Client: The target is a bacterial BFN domain-containing protein: MNVEVELSRIIIDEASDQQVIVLKEKNGARCLPIIIGIVEIMAIERKLKNMSTIRPLTHDLLKNVIKSLGANIEKVVVRDIKNHTYYATIYLNVDGRKIEVDSRPSDAIALAASSTIPLYVADHVFGGE

The starting nanobody, numbered sequentially, is: QVQLVESGGGMVQPGGSLRLSCAASGFTLGGYMMSWVRRAPGKGPEWVSTIIGPRALTYYADSVKGRFTISRDNAKNTLYLQMNSLKPEDTALYYCARGALSDDDLDDADYWGQGTQVTVSS

Backbone model:
């Protein structure tokens, strides 16, 4: 079962040199922290602050390629955790045809942050394993 | 019903150590942001430490870094706070809470225990 979530917080821990996003249930209290790279954090923050750039950055370019091929991003799901690694799926629709693309959660969320694409976490991921 | 019950408080001299426990029931700890918050006499609540997620990421208030360690045992559904090198200013009622990450979001915590008293004095 997939649970709809939203971005709750961004944690930048200078001591550990790690950037973390926290996903929180929209209709609950469970939280999922995900370690994310600086490029993905900057892409997310730029959209949250409505900042534009002169040239498309990598996640903007990826979104543009998807749109140019006639596809729409329907949702992103953090579907699993194995050996401390999270796995995500990007769900695309191309003229009624459903396509599932494997992704790191960091990239999938950065891609989704530029729009109103819904985010989900599979229920078992909150408890681990 | 969600319930949090703290234990392990007591009186200790400066420099001493204590280990606090928080037994959780009605939910599984590992999916939540679990915190220790303290209230010193005559003062408002102060966030102490938080543990989050399956990978057990941990965060600490500057006042306790290097002295306190938050941990949990998911099999026992219990949260812990190991407190070392205790100081008189650590004297407070210590609460286990669900949902706080810093002083700025204490209002986001949805469940609190009754607290366990820690007193550090000569």
């Amino acid at each position: 079962m997939n649970v709809e979530v939203e971005l709750s917080r961004i944690i930048i821990d200078e001591a550990s040199d790690q950037q973390v996003i926290v996903l929180k249930e929209k209709n609950g209290a469970r939280c999922l922290p995900i370690i994310i790279g600086i490029v993905e954090i900057m892409a997310i923050e730029r959209k949250l602050k409505n900042m534009s750039t002169i040239r498309p950055l990598t996640h903007d370019l990826l979104k543009n390629v998807i749109k140019s091929l006639g596809a729409n991003i329907e949702k992103v799901v953090v579907r699993d955790i194995k050996n401390h690694t999270y796995y995500a799926t990007i769900y695309l629709n191309v003229d009624g045809r459903k396509i599932e693309v494997d992704s790191r959660p960091s990239d999938a969320i950065a891609l989704a942050a530029s729009s109103t694409i819904p985010l989900y976490v599979a229920d078992h991921v909150f408890g681990g394993e | 019903q969600v319930q949090l019950v703290e234990s392990g408080g007591g009186m200790v001299q400066p420099g001493g150590s204590l280990r606090l426990s928080c037994a959780a029931s009605g939910f599984t700890l590992g999916g939540y942001m679990m915190s220790w918050v303290r209230r010193a006499p005559g003062k408002g609540p102060e966030w102490v430490s938080t543990i989050i997620g399956p990978r057990a990421l941990t965060y600490y208030a500057d006042s306790v870094k290097g002295r306190f360690t938050i941990s949990r045992d998911n099999a026992k559904n219990t949260l812990y706070l190991q407190m070392n090198s205790l100081k008189p200013e650590d004297t407070a009622l210590y609460y286990c809470a669900r949902g706080a990450l810093s002083d700025d979001d204490l209002d986001d915590a949805d469940y609190w225990g009754q607290g366990t008293q820690v007193t550090v004095s000569s």

Consultant: Every structure and outcome here comes from computation, not from measured binding.

Client: The first step is D110M in CDR3, where D110 only grazes target A29. What happens?

Consultant: Predicted affinity falls sharply, so the starting design remains the parent, the design each swap builds on. The variant has no reliable pose, so contacts cannot explain the loss.

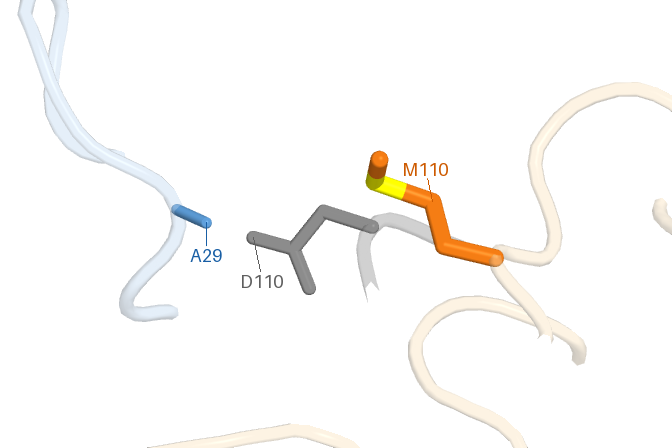
D110M beside target A29, with the old side chain gray, the new one orange and target residues blue. These views use one predicted model apiece and draw its polar contacts as dashes; the text counts only contacts that most of the models share.

Client: What about P54L? This CDR2 proline rests against target L32 and G128.

Consultant: The swap is expected to hurt badly and is dropped. Again the complex cannot be placed with confidence. Leucine may be too bulky here, but that is a guess.

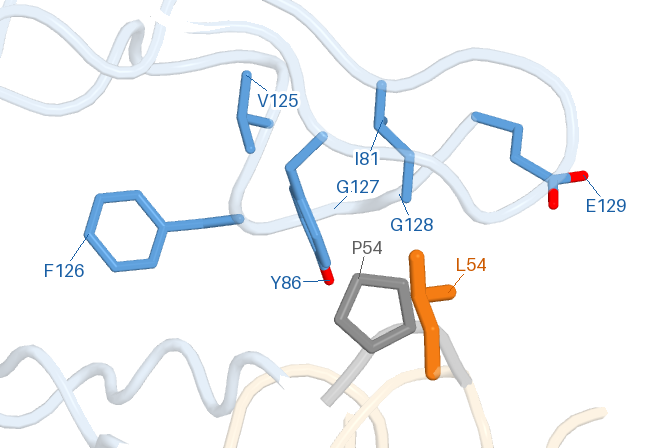
P54L near target I81, Y86 and V125 through E129.

Client: Next is G30I in CDR1, where the glycine just brushes target F126.

Consultant: Predicted affinity increases, and G30I joins the parent. The isoleucine lies against target G127, probably adding nonpolar contact where glycine has no side chain to offer.

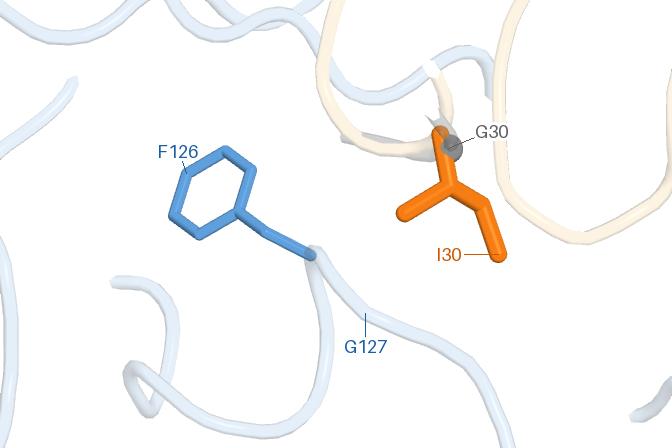
G30I with target F126 and G127.

Client: In CDR3, L101 sits against target R9 and I11. How does L101V fare?

Consultant: Predicted affinity is about level, and the parent keeps leucine. Valine reaches the same residues, so a smaller hydrophobic side chain appears sufficient.

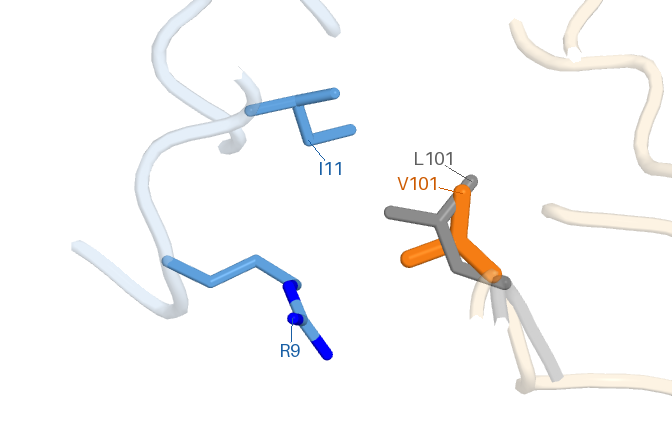
L101V with target R9 and I11.

Client: And Y59V, replacing a CDR2 tyrosine that leans on target I11?

Consultant: There is a large decrease in predicted affinity, so Y59 stays. Valine hardly reaches target I11. Being hydrophobic is apparently not enough without the length and broad face of the ring.

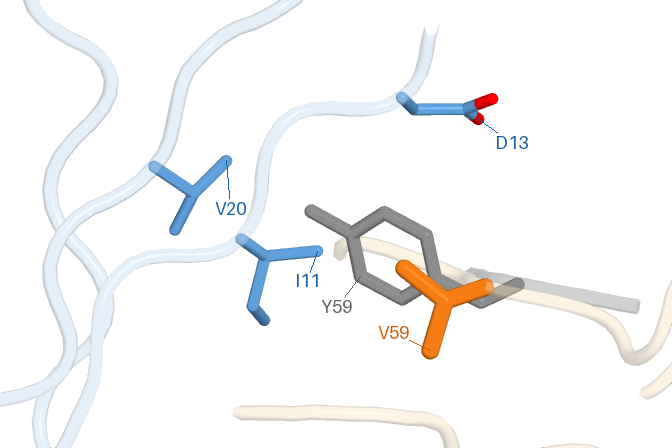
Y59V near target I11, D13 and V20.

Client: The next step, P54S, returns to the proline against target L32 and G128.

Consultant: Predicted affinity is essentially unchanged, and proline is retained. Serine makes only glancing contact with target Y86, F126, G127 and G128. Taken with the leucine result, this suggests that compactness matters more here than proline's particular contacts.

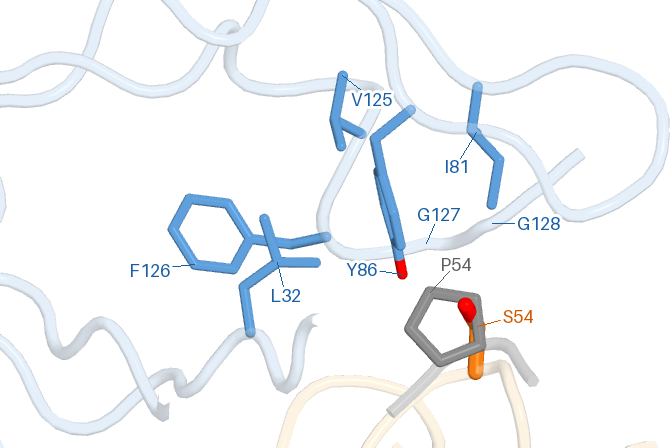
P54S among target L32, I81, Y86 and V125 through G128.

Client: R55 in CDR2 lies against target H84 and hydrogen bonds to its backbone. What does R55L do?

Consultant: Predicted affinity rises, and the parent now carries G30I+R55L. Leucine gives up the hydrogen bond but nestles among target I81, H84 and Y86, while binder P54 gains contact with target F126. This patch of aliphatic and aromatic side chains probably suits leucine better than a charged arginine.

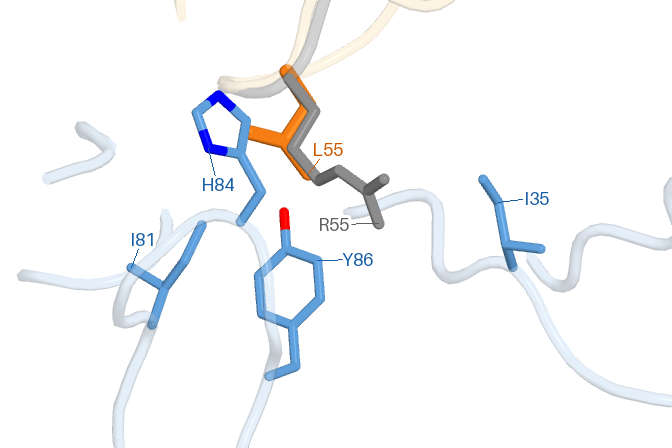
R55L with target I35, I81, H84 and Y86.

Client: Then comes M33F in CDR1. In this parent, M33 contacts target R9.

Consultant: That is expected to hurt, and methionine stays. The ring meets target V22 and C31 instead, and binder P54 loses target F126. A rigid ring may shift the fit where flexible methionine can adapt.

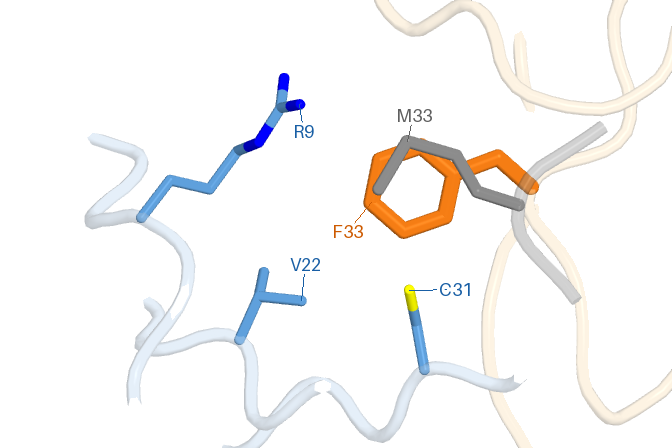
M33F near target R9, V22 and C31.

Client: What of R98I, at a CDR3 arginine that only skims target A29?

Consultant: Predicted affinity decreases, so the swap is set aside. Isoleucine finds no consistent contact with the target, and a salt bridge between binder D108 and target R9 disappears. The arginine may help indirectly by holding CDR3 in shape.

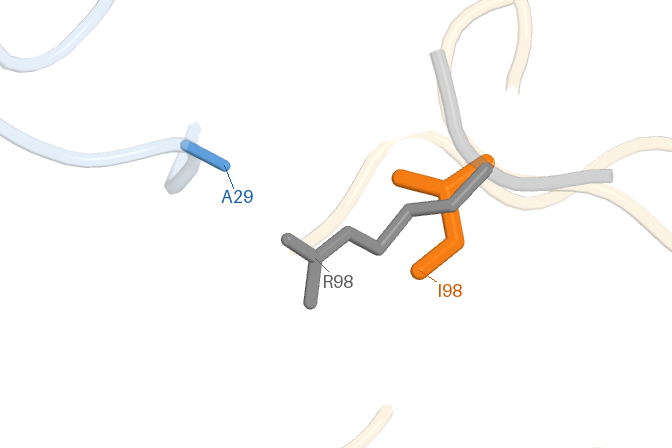
R98I beside target A29.

Client: How about L101R, replacing the leucine against target R9 and I11?

Consultant: Predicted affinity falls steeply, and leucine remains. The arginine loses target I11 and scarcely meets target R9. It likely pays both for the lost hydrophobic contact and for bringing like charges together.

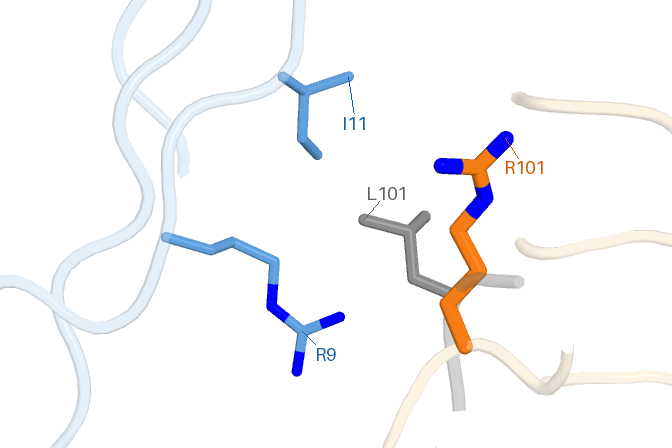
L101R with target R9 and I11.

Client: I52 in CDR2 rests on target P33. What follows from I52M?

Consultant: It is expected to help, making the parent G30I+I52M+R55L. Methionine keeps the contact with target P33. Elsewhere, binder M33 gains target C31, while binder P54 loses target F126. An unbranched chain may let its neighbors settle better, though this trade of contacts does not clearly explain the gain.

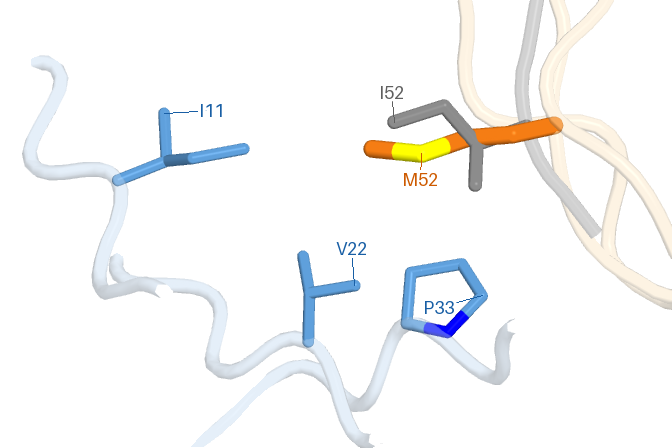
I52M near target I11, V22 and P33.

Client: And L57I? That CDR2 leucine covers target V20, P33 and I35.

Consultant: Predicted affinity holds about steady, so the parent is unchanged. Isoleucine covers the same residues, suggesting that this hydrophobic patch accepts either shape.

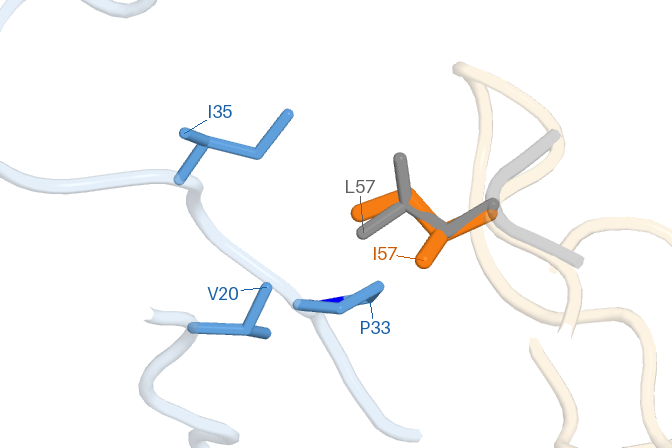
L57I with target V20, P33 and I35.

Client: The next step is G53Y, at a CDR2 glycine in faint contact with target P33.

Consultant: Predicted affinity falls, and glycine is kept. Tyrosine lies against target G127 and hydrogen bonds to its backbone. However, binder L55 moves from target I81 and H84 to target P33 and I35, and binder M33 loses target C31. Making room for the ring seems to cost more than its new contacts return.

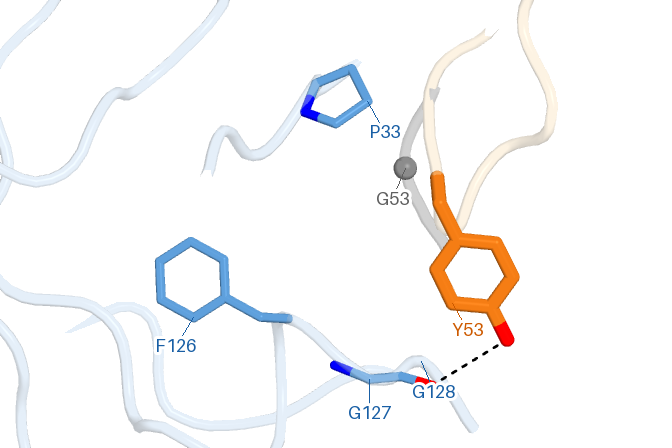
G53Y near target P33, F126, G127 and G128.

Client: What does L55T do, given that L55 sits among target I81, H84 and Y86?

Consultant: This swap is expected to hurt, so L55 stays. Threonine retains only target H84, probably because it is too short and polar to span the patch.

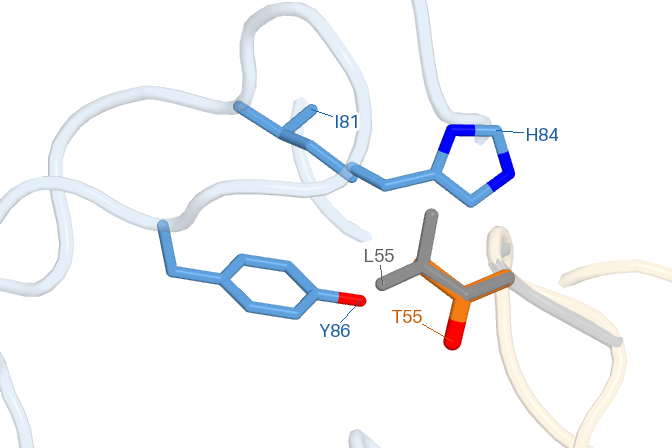
L55T with target I81, H84 and Y86.

Client: G31 in CDR1 forms a backbone-to-backbone hydrogen bond with target C31. How does G31L fare?

Consultant: Predicted affinity decreases, and the parent keeps glycine. The hydrogen bond survives and leucine adds contact with target R30 and F126, so the contacts do not explain the loss. Perhaps the loop needs a backbone shape that glycine adopts more easily.

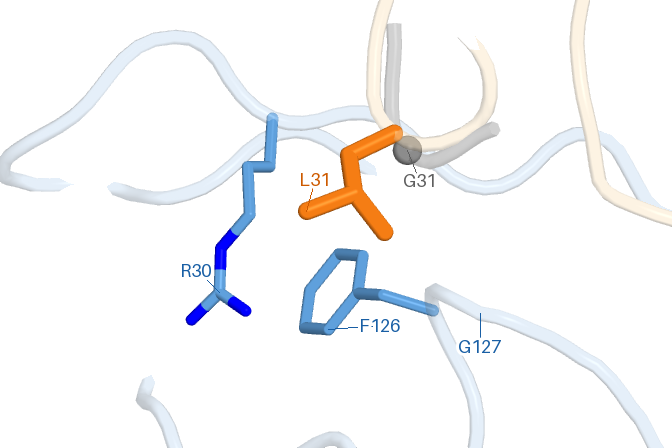
G31L near target R30, F126 and G127.

Client: And L101E, again at the leucine against target R9 and I11?

Consultant: Predicted affinity falls, so leucine stays. Glutamate still touches target I11, and binder Y59 gains target D13, but no salt bridge to target R9 appears. With valine tolerated and both charges disfavored, this position seems to call for nonpolar contact.

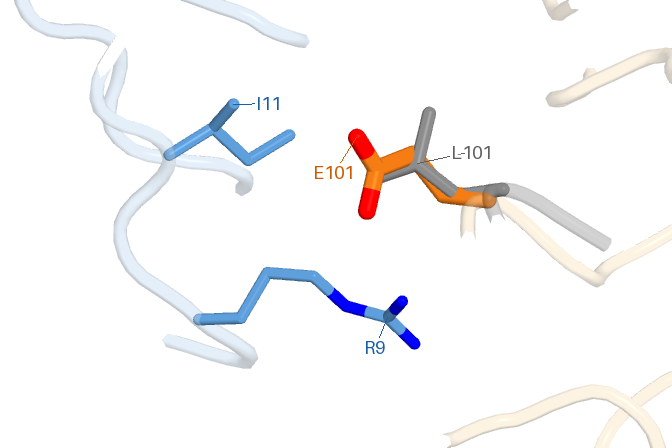
L101E with target R9 and I11.

Client: Which design comes out best overall?

Consultant: G30I+I52M+R55L, with a large increase in predicted affinity over the start and a confidently modelled interface. Its sequence is: QVQLVESGGGMVQPGGSLRLSCAASGFTLIGYMMSWVRRAPGKGPEWVSTIMGPLALTYYADSVKGRFTISRDNAKNTLYLQMNSLKPEDTALYYCARGALSDDDLDDADYWGQGTQVTVSS

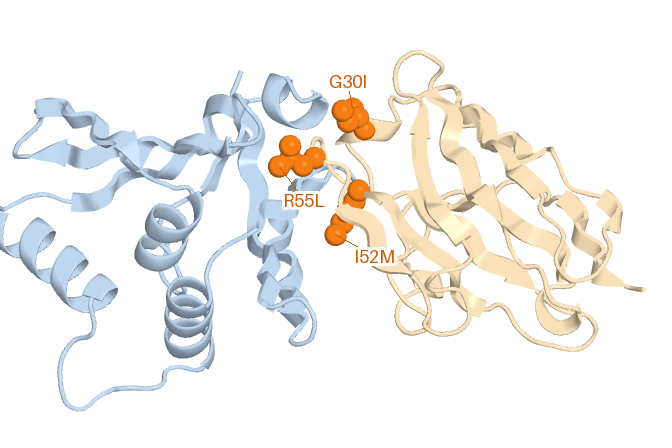
The whole complex, with the target pale blue, the binder pale orange and the side chains of G30I+I52M+R55L as orange spheres.

Client: So what does this target want from a binder?

Consultant: The predictions favor a mostly hydrophobic face, much of it supplied by CDR2. That means leucine at binder position 55 for target I81, H84 and Y86, methionine at 52 over target P33, and leucine or isoleucine at 57 across target V20, P33 and I35. Binder position 59 does better with tyrosine's reach toward target I11, and 101 with leucine or valine against target R9 and I11. In CDR1, they favor isoleucine at 30 against target G127 and methionine at 33 against target C31.

Polar links complete the modelled interface: binder G31 pairs its backbone with target C31, and binder D105 forms a salt bridge with target R9. No swap tests D105, or binder Y32 against target A29 and R30.

On the binder, the predictions argue against bulkier residues at 31, 33, 53 and 54, short ones at 55 and 59, and either charge at 101. They also favor keeping R98 and D110, although both hardly meet the target. Little contact does not make a residue free to change, and added contact does not guarantee that predicted affinity rises.